Tuning a minibinder against a STAS domain-containing protein

The target is a STAS domain-containing protein from Paraglaciecola.

Target sequence: MSDSNTSRMTVDNDPTSPERFVLSGSLNRDTVPYFWRNSLQQLASAQSDDKPLTLDLNNVKHIDTAGLAWIMNLIRDTKQKNIQFKIANPPTTLLNLAKISDVERFLPLQ

Starting binder sequence: SEEVKKKAEKFFELLVNEMFPGKEEIKKEVRKEYPEAAKIKLEKIKNLSEEDQILEMIKLIMILVFNPYPEEKKNQ

Computed backbone of the complex, before any changes:
Amino acid sequence: MSDSNTSRMTVDNDPTSPERFVLSGSLNRDTVPYFWRNSLQQLASAQSDDKPLTLDLNNVKHIDTAGLAWIMNLIRDTKQKNIQFKIANPPTTLLNLAKISDVERFLPLQ
Amino acid sequence: SEEVKKKAEKFFELLVNEMFPGKEEIKKEVRKEYPEAAKIKLEKIKNLSEEDQILEMIKLIMILVFNPYPEEKKNQ
Repeated sequence: MSDSNTSRMTVDNDPTSPERFVLSGSLNRDTVPYFWRNSLQQLASAQSDDKPLTLDLNNVKHIDTAGLAWIMNLIRDTKQKNIQFKIANPPTTLLNLAKISDVERFLPLQ
Repeated sequence: SEEVKKKAEKFFELLVNEMFPGKEEIKKEVRKEYPEAAKIKLEKIKNLSEEDQILEMIKLIMILVFNPYPEEKKNQ
């Protein structure tokens, strides 16, 4: 990671809502390679049968096609594990990228 | 299916162009790898639903694109 890529991405579990995961920072080509494997496993292990997980993007500042790809992988992995998963507060940029990429219908929006 | 190939290639090109703006040598190398990798992957996943095939292809694409080649040049 270089000096120009000091932006970070974090995933935090909301203490008042344990099924809700808040992403903060940038979800892009500079962060996704380092974030990819660890956070996905963490999300998958939190599933309750009666509560869908929520990925809250309200604090995401930047997202690009790499970020969209990460979300698609999350959708695939949660689907394989029969984990219910929803996206809250999608940035307009995410929605536009999904339209351009012809994958908008795959987004599990609230 | 041919629809899966088209959607996957579209996503691949969008991601490559975004990841490597102005880096034509890197784009060329990644584009060189994609056709054979995609062919192999598509054969392995042909029994999945069309939706799941698209998602699996996106996973392949991320692996190919995020391989760490950000150096000024590949060492060979």

All structures and outcomes here are computer predictions, with nothing measured in a lab.

Q: The first step makes the edit K10M in the binder. What happens?

A: Predicted affinity hardly moves, so the starting design stays. K10, in helix 1, hydrogen bonds to the backbone of target I100, whereas methionine rests against target S101. Trading a polar contact for a packing one appears roughly even here.

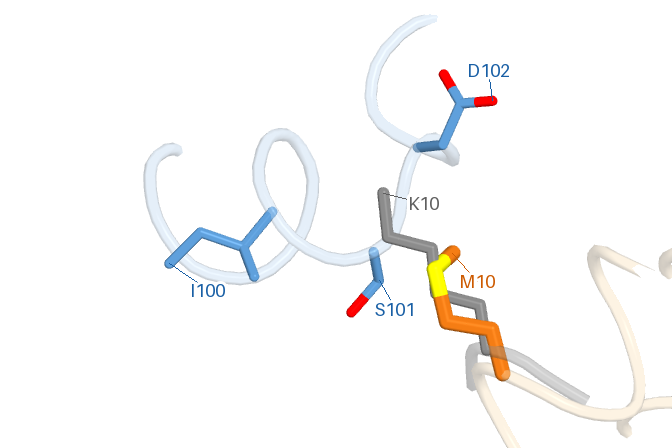
K10M near target I100, S101 and D102, with the old side chain gray, the new one orange and target residues blue. Throughout, dashed lines are the polar contacts of just the one model drawn; the text goes by what most predictions agree on, which may be fewer bonds.

Q: What does L15H do, further along helix 1?

A: Predicted affinity falls sharply, and the edit is dropped. L15 sits against target T65 and A66, but with histidine the binder cannot be placed reliably. This patch of small side chains probably suits nonpolar leucine better than a polar ring.

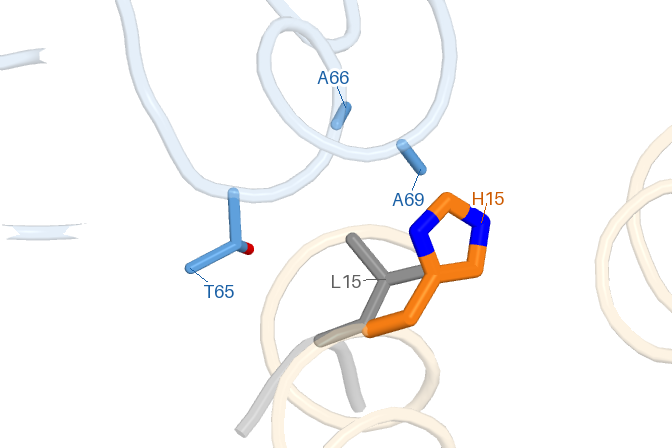
L15H beside target T65, A66 and A69.

Q: How does the binder fare with L14W+L15F+E56W+F66M?

A: The set is predicted to destabilize the complex greatly and is discarded. Originally, L14 touches target I100 and S101, L15 meets target T65 and A66, E56 forms a salt bridge with target R76, and F66 covers target V32, P33 and A66. The variant has no dependable placement. Its new aromatic rings may crowd the interface, but no single edit can be blamed.

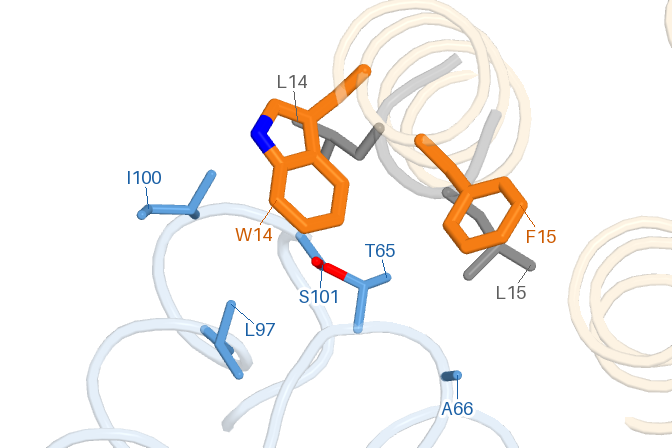
L14W and L15F, overlaid on the earlier pose, near target T65, A66, I100 and S101.

Q: What comes of M62S, in helix 3?

A: Predicted affinity rises, making this the best design so far. Methionine lies against target W36, A69 and W70, while serine instead hydrogen bonds to target N73. Binder L55 also gains contact with target I75. A small polar side chain may let the helix settle more comfortably. M62S is carried forward.

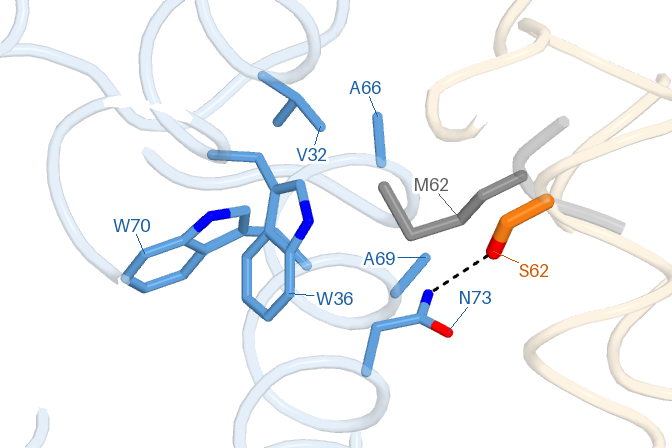
M62S among target W36, A69, W70 and N73.

Q: With S62 in place, what is the effect of F11K?

A: The modelled interaction gets much weaker, so F11 stays. Its ring reaches from helix 1 to target T65, L68, A69 and S101, and the lysine variant finds no clear position on the target. Burying a charge in this largely nonpolar site is likely to be costly.

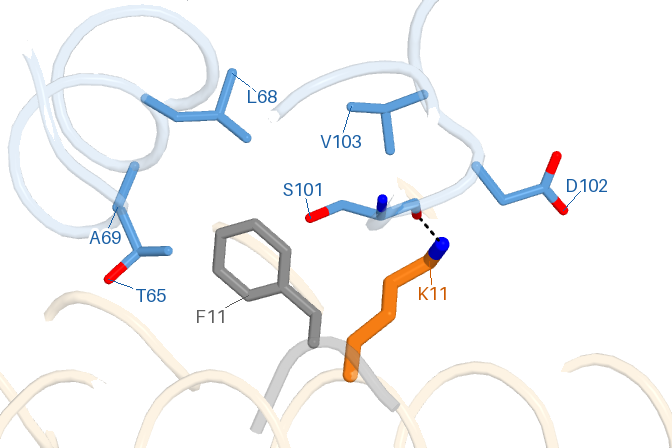
F11K with target T65, L68, A69 and S101.

Q: What about K7Y+E51L+E56S+I58L?

A: These edits are expected to reduce affinity substantially, and none is kept. Y7 gives up lysine's salt bridge to target D102, though it hydrogen bonds to target R105. L51 still touches target F106 but loses the bridge to R105, and S56 only grazes target R76, glutamate's former partner. L58 maintains contact with target M72. The lost charge pairs are a plausible cause, despite a new one between binder E50 and target R105.

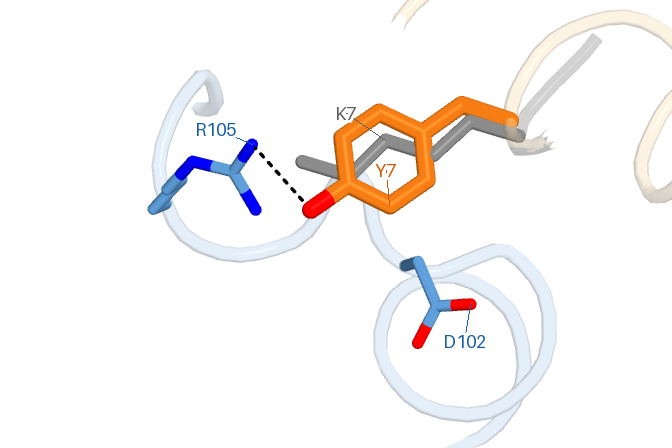
K7Y next to target D102 and R105.

Q: Where does L15I+E50F+E51A+E56Q lead?

A: Predicted affinity falls steeply, and the set is rejected. E50 has no lasting target contact, but E51 and E56 pair with target R105 and R76, and their replacements are uncharged. Isoleucine also changes the shape facing target T65 and A66. Either change could matter, and there is no trustworthy bound structure to tell them apart.

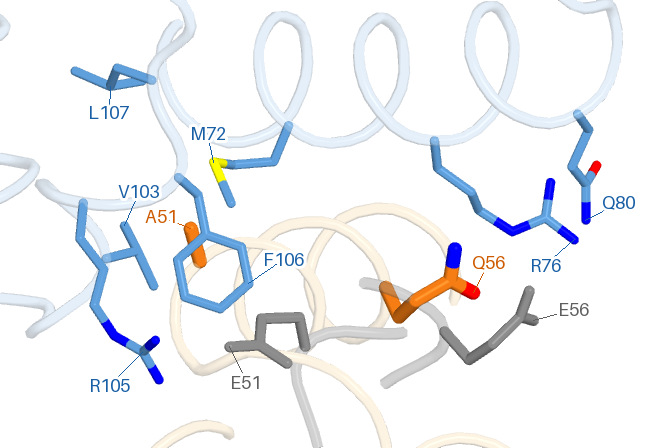
E51A and E56Q, overlaid on the earlier pose, near target R76, Q80, R105 and F106.

Q: S62T adds one methyl group. What does that do?

A: The modelled interaction gets weaker, and serine is retained. Threonine keeps the hydrogen bond to target N73 and adds packing against target W36, A69 and N73. As with methionine, more contact brings no advantage, which suggests that room is limited here.

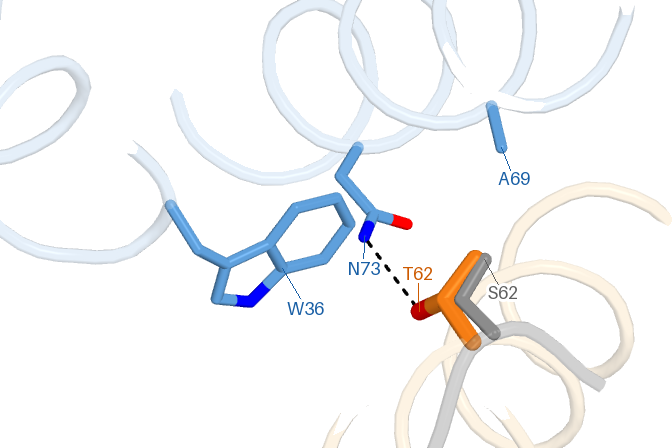
S62T beside target W36, A69 and N73.

Q: How does L55E, in helix 3, play out?

A: It is predicted to destabilize the complex severely and is set aside. L55 nestles among target M72, I75, R76 and F106, whereas the glutamate variant has no convincing docked arrangement. Although the arginine offers an opposite charge, the site seems too hydrophobic for a carboxylate.

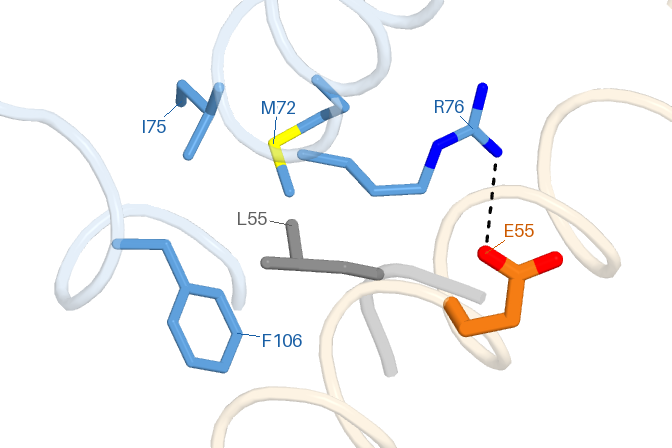
L55E among target M72, I75, R76 and F106.

Q: What follows from K59M+S62K+I63F+P68A?

A: Predicted affinity falls, leaving the best design so far unchanged. K59 only brushes target N73, while M59 leans on target R76. K62 keeps the hydrogen bond to target N73 and spreads over target W36, A69 and W70. Binder positions 63 and 68 make no consistent contact before or after. Renewed bulk at 62 would fit the earlier steps, though it is not isolated here.

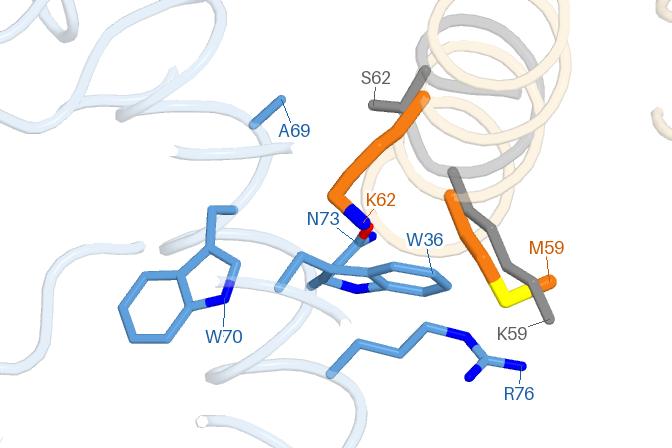
S62K and K59M with target W36, A69, W70, N73 and R76.

Q: What happens with L55H?

A: A large fall in predicted affinity results, so L55 stays. Histidine still reaches target M72, I75 and R76 but loses target F106. Taken with the glutamate result, this points to a need for a nonpolar side chain that fills the site.

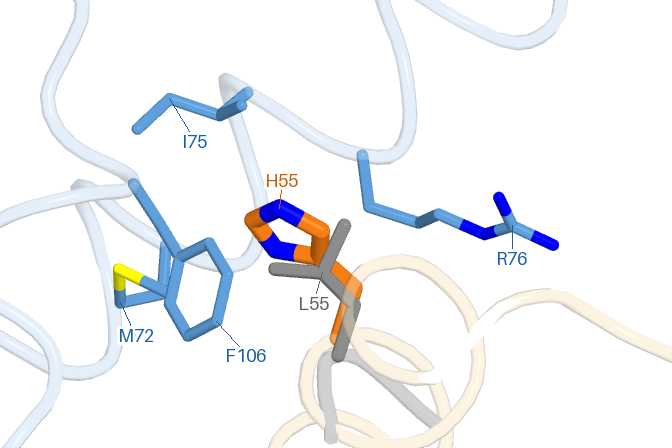
L55H among target M72, I75, R76 and F106.

Q: And what does F11A do?

A: The edit is expected to reduce affinity greatly and is not kept. Alanine loses the ring's hold on target T65, L68, A69 and S101, and binder E18 loses its hydrogen bond to the backbone of target T65. Since alanine adds no charge, the ring's own packing appears to matter.

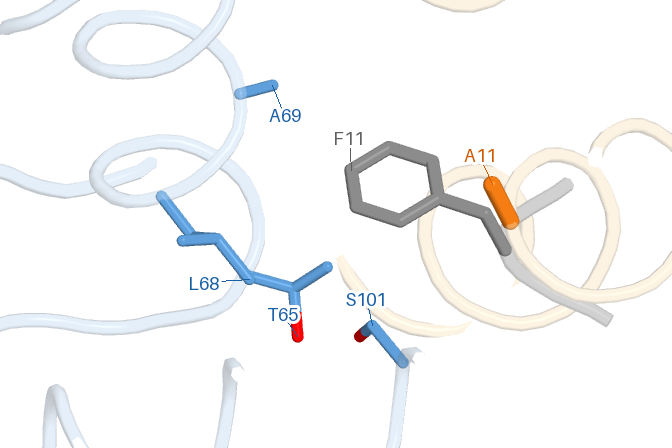
F11A with target T65, L68, A69 and S101.

Q: How does L15D+E18V+E51A+F66V turn out?

A: The modelled interaction gets far weaker, and the set is dropped. The variant's placement is uncertain, so only the old contacts offer clues. D15 puts a charge where leucine meets target T65 and A66, V18 cannot make glutamate's hydrogen bonds to those residues, and A51 cannot pair with target R105. V66 offers less surface to target V32 and P33. Any of these may contribute.

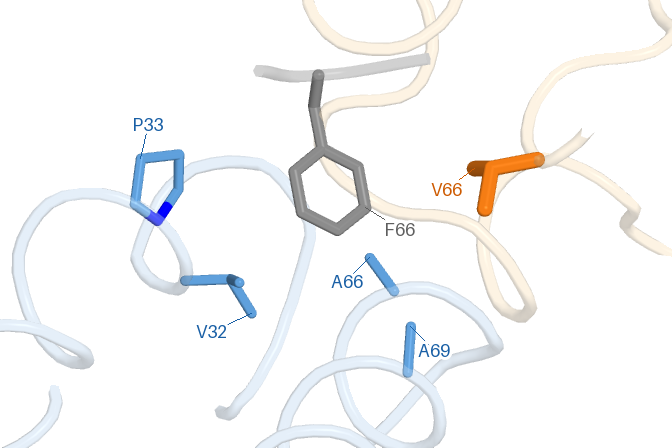
F66V, overlaid on the earlier pose, near target V32, P33, A66 and A69.

Q: What is the result of L15Y?

A: It is predicted to destabilize the complex, so leucine remains. Tyrosine keeps target T65 and A66 and also reaches target A69. However, binder E18 loses its hydrogen bond to the backbone of target A66, and binder L55 loses target I75. The larger ring may nudge the binder out of its fit.

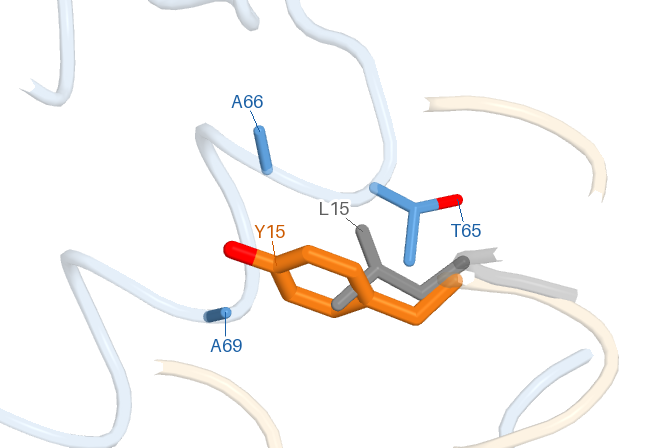
L15Y beside target T65, A66 and A69.

Q: What does I58L do on its own?

A: Predicted affinity is essentially unchanged, and I58 stays. Both isomers pack from helix 3 against target M72. This suggests that the loss with K7Y+E51L+E56S+I58L comes mainly from the other edits.

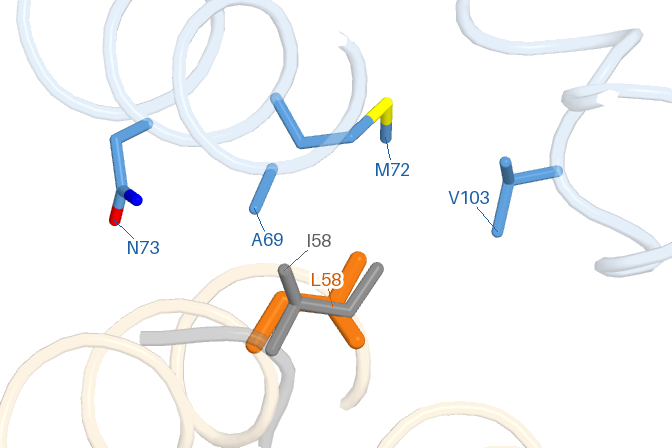
I58L near target A69, M72, N73 and V103.

Q: What about I63E, also in helix 3?

A: The edit is expected to enhance affinity and joins M62S in the best design so far. Isoleucine has no regular partner on the target, whereas glutamate lies against target W36. Its charge may also suit nearby target R37. Elsewhere, binder E18 gains a salt bridge to target R29 and binder E56 a hydrogen bond to target Q80, although binder F11 loses target T65.

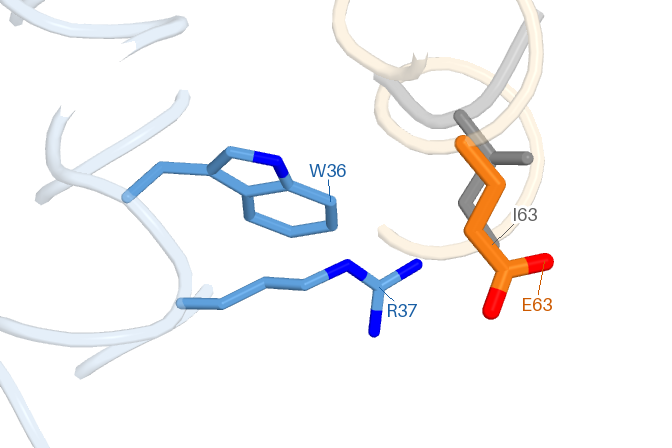
I63E next to target W36 and R37.

Q: On that design, what is the effect of E9L+E18N+K59N+P70L?

A: The modelled interaction gets stronger, and all four edits are kept. N18 gives up the salt bridge to target R29 but hydrogen bonds to it through the binder's backbone. It also replaces a likely repulsion from target D64 with a hydrogen bond. Similarly, N59 removes a positive charge beside target R76 and hydrogen bonds to target N73. Binder positions 9 and 70 have no stable contact either way, though binder E71 now meets target P33 and Y34. Relief of like charges is a reasonable explanation, but the credit belongs to the set.

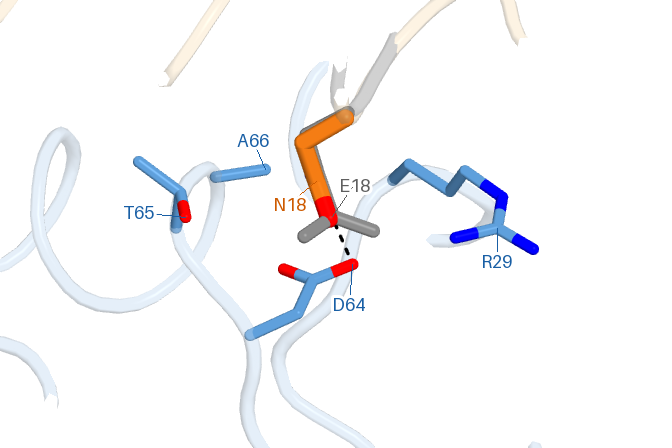
E18N with target R29, D64, T65 and A66.

The best design overall carries E9L+E18N+K59N+M62S+I63E+P70L. Its interface is confidently modelled, and its predicted affinity is far above that of the start.

Final binder sequence: SEEVKKKALKFFELLVNNMFPGKEEIKKEVRKEYPEAAKIKLEKIKNLSEEDQILEMINLISELVFNPYLEEKKNQ

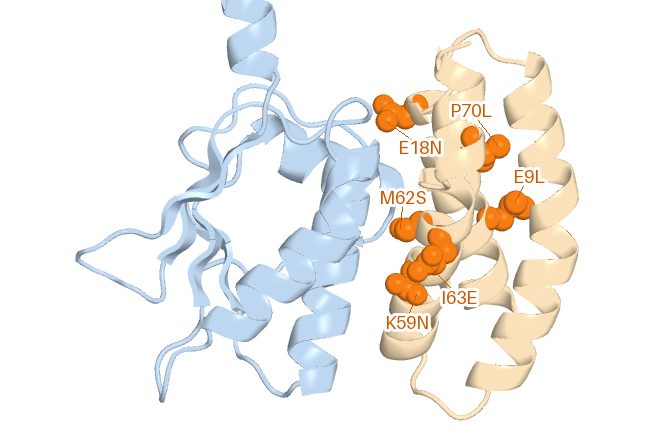
The whole final complex, with the target pale blue, the binder pale orange and side chains that differ from the start as orange spheres.

Against this target, the predictions favor hydrophobic anchors on binder helices 1 and 3. These are an aromatic F11 against target L68, A69 and S101, a leucine at 15 against target T65 and A66, and a leucine at 55 against target I75, R76 and F106. Binder L14 and F66 extend the packing, though neither is tested alone. Position 58 accepts leucine or isoleucine, and position 10 tolerates methionine.

Around this core, the predictions favor polar side chains matched to their neighbours: a small serine at binder position 62 for target N73, and glutamate at 63, which in the final design touches target W36 and forms a salt bridge with target R37. Combined edits also support neutral asparagines at 18 and 59, beside target D64 and R76, and keeping binder E51 and E56 opposite target R105 and R76. The changes to avoid, by these predictions, are charged or polar replacements at the anchors, loss of the ring at 11, a ring at 15, and extra bulk at 62, even when the larger side chain touches more of the target.